# A nanobody against a helical face of ribosomal protein S20

The surface covered by this nanobody was a mostly helical patch on ribosomal protein S20 from an unclassified Microvirus, where aliphatic side chains and a tyrosine lay among polar and charged residues. The structures were modeled, so every binding effect described here is a prediction rather than a measurement.

Target sequence: MRNNIKKTKLNSVNKQKITIFVSQKQKQMIQNNNINHKKLIRAKQLVTQVYKQIIQLQLKGLPTNNTLLTKLNNALRLETHYQKYSLIPKY

Starting nanobody: QVQLQESGGGLVQAGGSLRLSCAASGRTSGLIGMGWFRQAPGKEREFVTAIILRDGSTNYADSVKGRFTISRDNAKNTAYLQMNSLKPEDTAVYYCAGATISRGRPLFPSRYWGQGTQVTVSS

The two are predicted to dock like this:
Amino acid sequence: MRNNIKKTKLNSVNKQKITIFVSQKQKQMIQNNNINHKKLIRAKQLVTQVYKQIIQLQLKGLPTNNTLLTKLNNALRLETHYQKYSLIPKY
Amino acid sequence: QVQLQESGGGLVQAGGSLRLSCAASGRTSGLIGMGWFRQAPGKEREFVTAIILRDGSTNYADSVKGRFTISRDNAKNTAYLQMNSLKPEDTAVYYCAGATISRGRPLFPSRYWGQGTQVTVSS
């Protein structure tokens, strides 16, 4: 009886540790998803901002400079990256 | 290679309305903006309006603010120009313009023109 109670308590402690680990992992995945979603929103804003600048230059008949093209390329790469990782950690 | 097909020009009396359309086809995945320019006889081509396709924000020449409205339908790659309260001074050939950024390496900005459509506003 005491040995059975000790085994039962040990199994209960192991179940508590597993539950805490799953909850901590779940919380970490939610936090990571939120961070990636915020970064995705920022990347989309940067793409739109640079598009506006490029279109304004085109409307004035002015050339698009390499600085704007570099900003656009970087913003597009960030958007692609965080679009891929913002929605699904995921099983 | 983007093709722009314009429609909707014609003859109208002063105070009347017209609606222009511009449909983009071909390699439209890089299309970021659409708009109109116009050219009256003996004058340089001038900016009328543009729309940014991603967020729908617009820009208008001062001479058309409050009378003209640009809109878009991204599913059709089409921009629309509603022209109200037309004046004889609005008489011109109206050219659709499309702004693109190629997503190749390196990125290539380009601007494309439609064939032009005549708008004539009589007194």

Numbering is sequential along each chain, not an antibody scheme. Initially, CDR1 rested on target Y51 and I55, CDR2 reached from I55 across to E79, and CDR3 covered target I54, Q58, T64, L69, L72 and N73. Framework residues F37 and F47 lay against target L59. Each step made replacements in the working design, the best nanobody up to that point.

## Step 1

R54->Y with L107->I underperformed the starting design in silico. Binder R54 had lain along target V47 and Y51 and formed a salt bridge with E79, despite the like charge of nearby K44. Tyrosine cannot supply that positive charge, but the variant had no reliable pose to confirm this explanation.

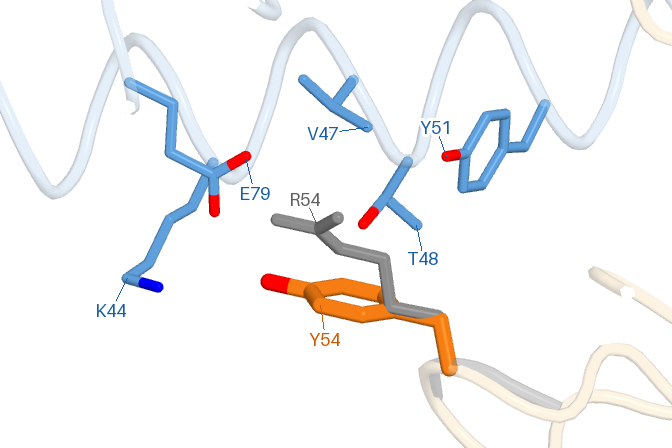
R54->Y overlaid on the earlier pose near target Y51 and E79, with the old side chain gray, the new one orange and target residues blue. These views use one predicted model apiece and draw its polar contacts as dashes; a bond that most other predictions lack is treated as absent in the text.

## Step 2

The replacements R54->K, S57->R and L107->F also underperformed. Lysine kept the charge but lacked arginine's flat guanidinium group, while the new arginine replaced a serine close to positively charged target K52. Either might have hurt, though the variant's placement was uncertain.

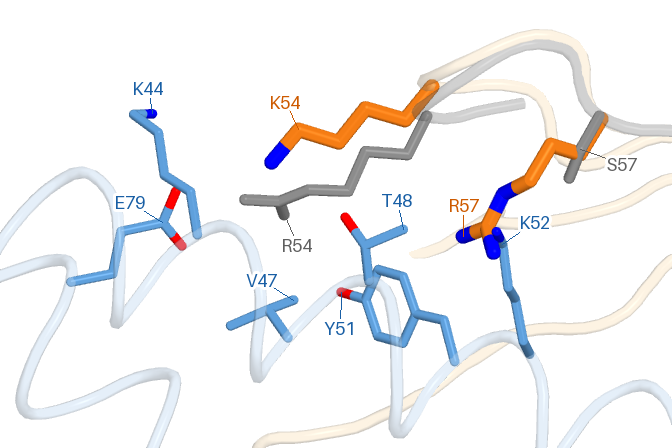
R54->K and S57->R overlaid on the earlier pose near target Y51, K52 and E79.

## Step 3

With R54->G, P109->T and R111->L, the nanobody underperformed in silico. Binder P109 had rested against target T64 and L69, and R111 had hydrogen-bonded to the backbone of target Q58. Three contacting side chains changed together and no dependable pose emerged, so the cost could not be apportioned.

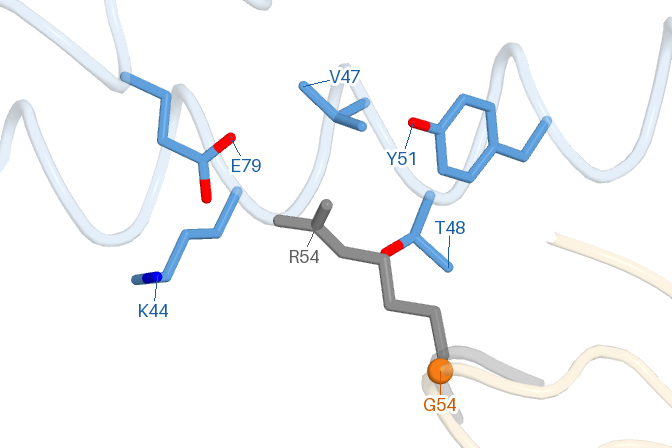
R54->G overlaid on the earlier pose beside target V47, Y51 and E79.

## Step 4

Pairing R54->F with D55->T gave a variant that underperformed. Binder D55 had only grazed target T48, making the loss of arginine's charge opposite target E79 the likelier cause. The new contacts could not be established.

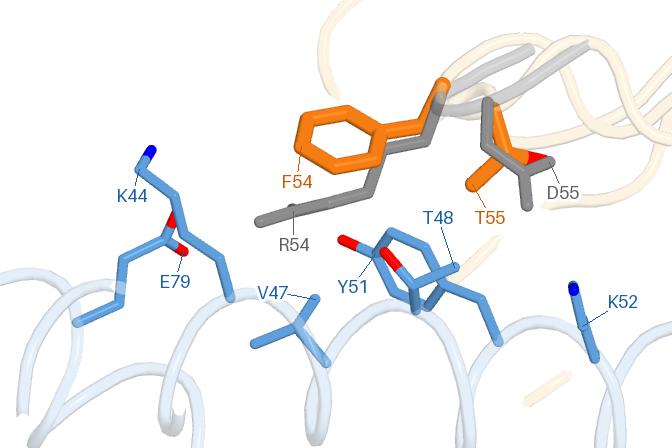
R54->F and D55->T overlaid on the earlier pose near target T48, Y51 and E79.

## Step 5

A50->S, T100->I and R111->V together roughly matched the working design and were not kept. Valine still leaned on target Q58, but the hydrogen bonds from binder positions 110 and 111 disappeared. The new S50 and I100 merely brushed target L59 and Q58, respectively. Those bonds therefore seemed dispensable, at least in this combination.

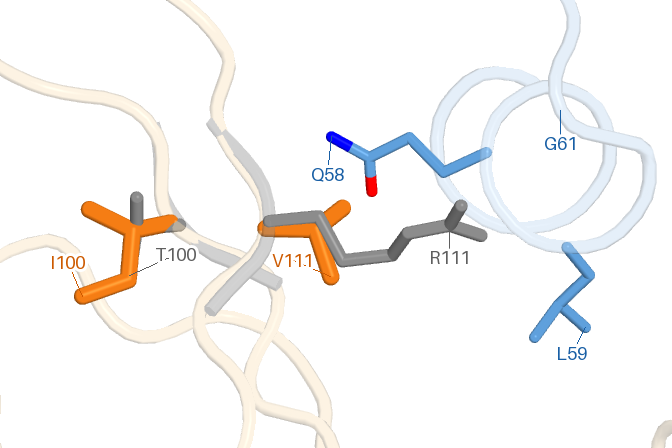
R111->V and T100->I beside target Q58, L59 and G61.

## Step 6

The variant carrying G33->S, L107->I and R111->F underperformed in silico. Binder G33 had sat just against target I55, and L107 against target L72 and N73. Added bulk or altered branching may have disturbed the fit, but the modeled complex was too uncertain to tell.

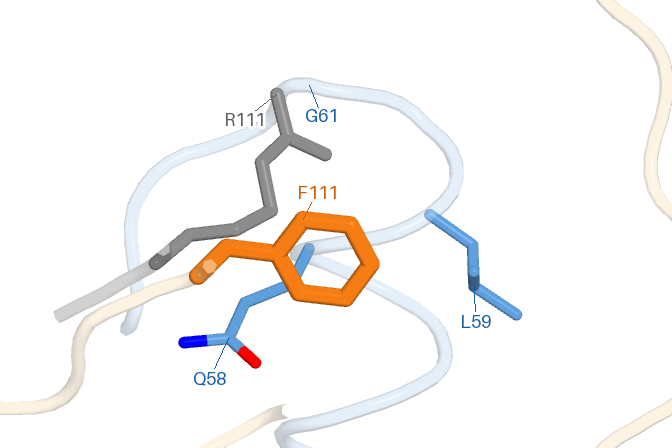
R111->F near target Q58, L59 and G61.

## Step 7

Next came R54->Q, P109->K and R111->T, which underperformed. Glutamine could not form a salt bridge with target E79, and losing proline may have loosened CDR3. Without a trustworthy pose, both remained inferences.

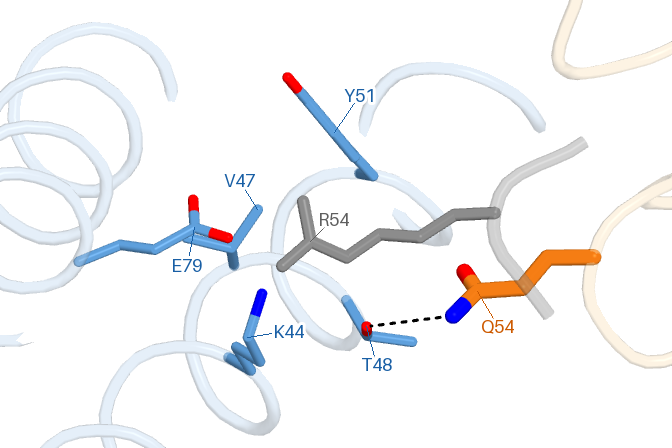
R54->Q among target K44, V47, Y51 and E79.

## Step 8

I52->L combined with S57->G underperformed the working design. Binder I52 had nestled against target K52 and I55. Leucine keeps the hydrophobicity but changes the shape, and glycine could have made CDR2 more flexible. No clear binding geometry emerged to distinguish these effects.

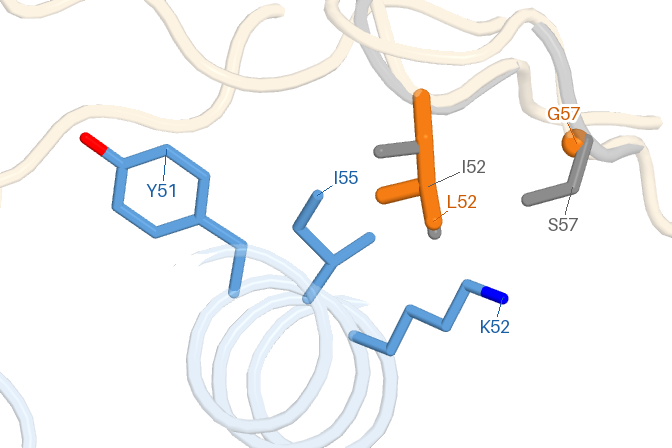
I52->L and S57->G overlaid on the earlier pose near target Y51, K52 and I55.

## Step 9

In silico, G33->P with R111->L underperformed. Proline restricts the backbone far more than glycine and may have distorted CDR1 beside target I55, while leucine could not donate arginine's hydrogen bond to target Q58. The variant could not be placed reliably.

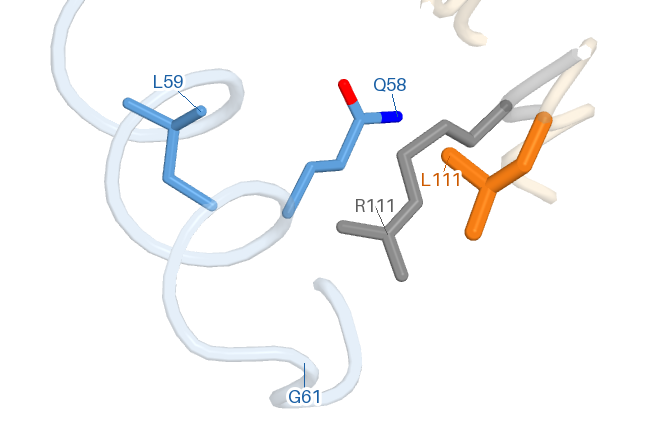
R111->L overlaid on the earlier pose near target Q58 and L59.

## Step 10

I32->F, L107->P and S110->T came out about level with the working design, which was retained. Binder I32 had contacted target Y51 and I55, L107 had met L72 and N73, and S110 had bonded to Q58. Because the new pose was doubtful, the tie was weak evidence that these sites tolerated change.

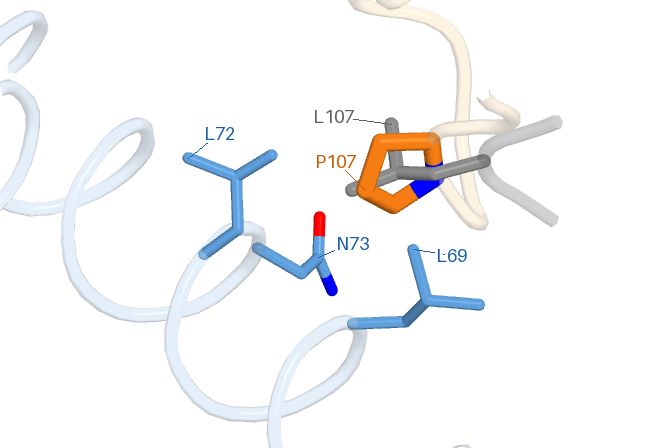
L107->P beside target L69, L72 and N73.

## Step 11

The combination of S57->A, I101->F and S110->E underperformed. Binder I101 had fitted against target I54 and L72, where a rigid ring might have been too bulky, but there was no secure pose in which to check this.

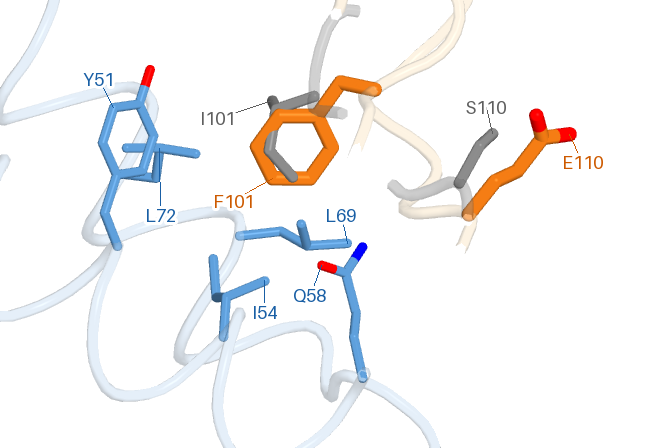
I101->F and S110->E near target I54, Q58 and L72.

## Step 12

A99->F, S102->D and P106->G outperformed the starting design in silico by a wide margin, giving a new working design. Alanine had reached only target I55, whereas phenylalanine spanned I55 and L59. Binder D102 lightly touched target T64 and L69, and position 106 made no lasting contact before or after.

Elsewhere, binder I32 gained target I54, while L107 lost target L72, P109 lost T64, and S110 lost its bond to Q58. Covering more hydrophobic surface with the ring was a plausible source of the gain, although no variant isolated it.

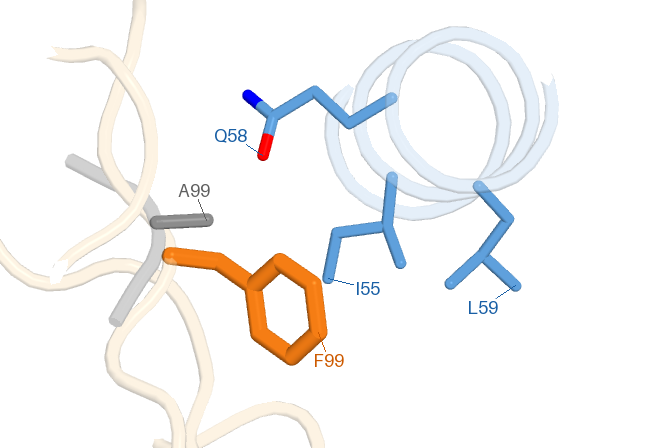
A99->F beside target I55, Q58 and L59.

## Step 13

Adding G33->A and L107->R outperformed the working design, and both were carried forward. Alanine, like glycine, only skimmed target I55. Position 107 had no steady partner with either side chain, and binder I32 lost its contact with target I54. The contacts did not explain the improvement.

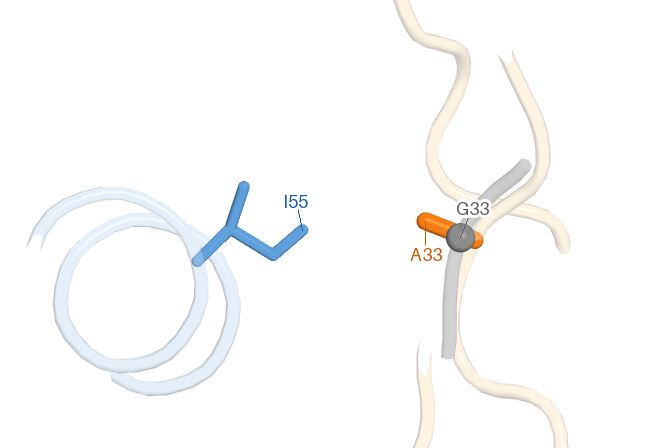
G33->A next to target I55.

## Step 14

With I101->A and S110->D, the nanobody underperformed severely in silico. Isoleucine had pressed against target I54, whereas alanine made only glancing contacts there and with T64, L69 and L72. Aspartate sat more closely against target Q58 than serine had. An underfilled hydrophobic site was a likely cause, though the added charge could have contributed.

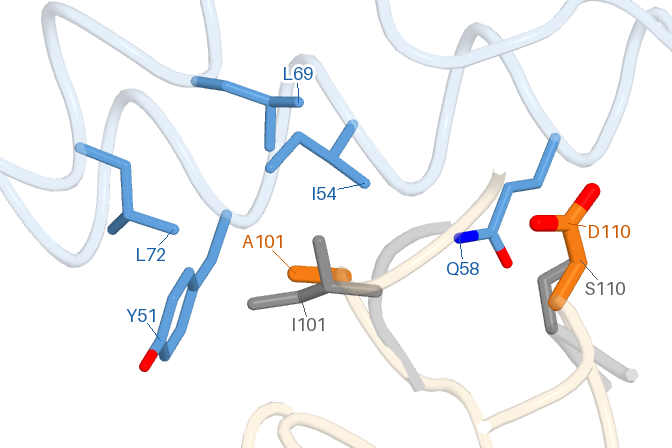
I101->A and S110->D near target I54, Q58, L69 and L72.

## Step 15

A33->G, R54->Y and F99->L underperformed by a large margin. Tyrosine preserved the contacts with target V47 and Y51 but exchanged the E79 salt bridge for a hydrogen bond. Leucine still met target I55, which binder I52 now also contacted. The lost charge may have mattered, but the smaller residue at 99 and the return to glycine confounded that reading.

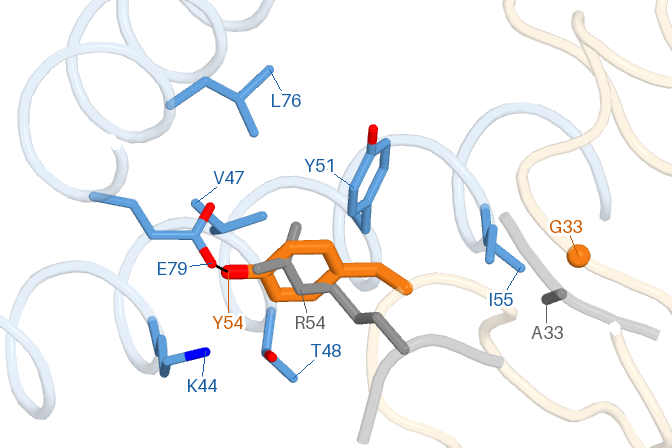
R54->Y and A33->G with target V47, Y51, I55 and E79.

## Step 16

S57->D with R103->Y made no appreciable difference in silico, and neither was adopted. Aspartate turned faint contacts with target T48 and K52 into firm ones, including a salt bridge to K52, and tyrosine settled on target L69. The cost of stripping water from the charges may have offset the new contacts.

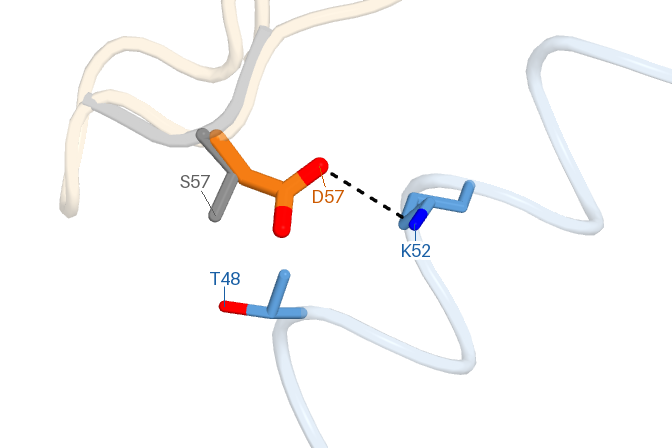
S57->D beside target T48 and K52.

## Step 17

The variant with G30->S, S57->T and N59->L outperformed the working design and took its place. Binder N59 had only brushed target Q56, whereas leucine lay against target K52 and I55. Threonine firmed up the contact with target T48, and S30 found no steady partner. Extra nonpolar contact from CDR2 probably helped, though the individual shares were unknown.

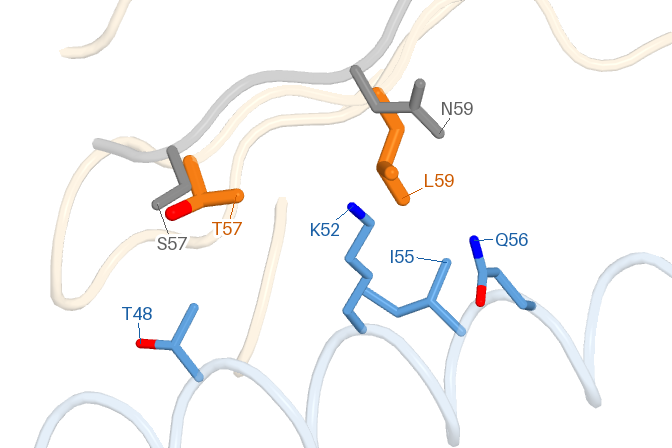
N59->L and S57->T near target T48, K52, I55 and Q56.

## Step 18

D102->E, G106->D and S110->R underperformed in silico and were discarded. In the working design, D102 hydrogen-bonded to both the side chain and backbone of target T64. Glutamate lost both bonds, perhaps because it was too long. Binder D106 made no stable contact, and R110 only grazed target Q58.

Binder L59 also lost target I55, and T100 lost its bond to Q58. New contacts from I101 to target Y51 and from R107 to target N73 apparently did not compensate.

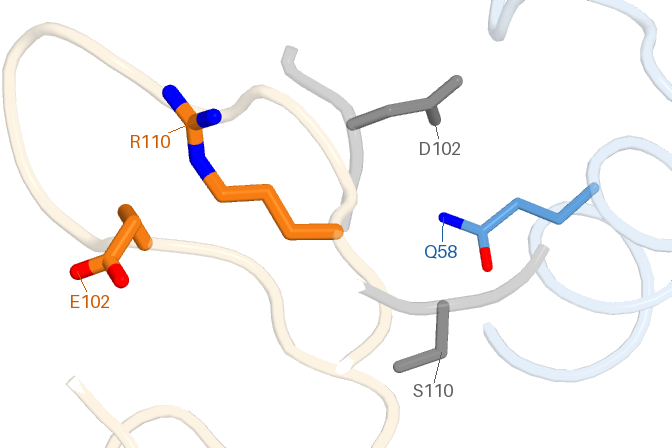
D102->E and S110->R near target Q58, with the old binder overlaid on the new pose.

## The final design

The best design came from step 17 and carried G30->S, G33->A, S57->T, N59->L, A99->F, S102->D, P106->G and L107->R. It far outperformed the start in silico, with a confidently predicted interface.

Final nanobody: QVQLQESGGGLVQAGGSLRLSCAASGRTSSLIAMGWFRQAPGKEREFVTAIILRDGTTLYADSVKGRFTISRDNAKNTAYLQMNSLKPEDTAVYYCAGFTIDRGRGRFPSRYWGQGTQVTVSS

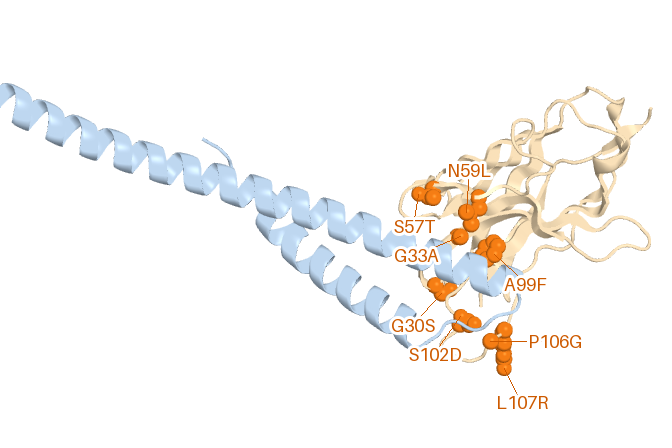
The whole final complex, with the target pale blue, the binder pale orange and side chains that differ from the start as orange spheres.

## What this target wants from a binder

The predictions favored hydrophobic coverage of target Y51, I54, I55 and L59. On the binder, that meant aliphatic side chains at 32, 52, 59 and 101, a ring at 99, and the framework pair F37 and F47, which was never varied. Around this core, they favored arginine at 54 opposite target E79, a short aspartate at 102 bonding to target T64, and D55 and T57 against target T48. Binder T100 added a backbone hydrogen bond to target Q58.

The predictions argued against replacing binder R54, putting alanine or phenylalanine at 101, or lengthening D102, although each of those changes came with others. Extra contacts alone were not enough: a variant with a new salt bridge to target K52 brought no predicted gain.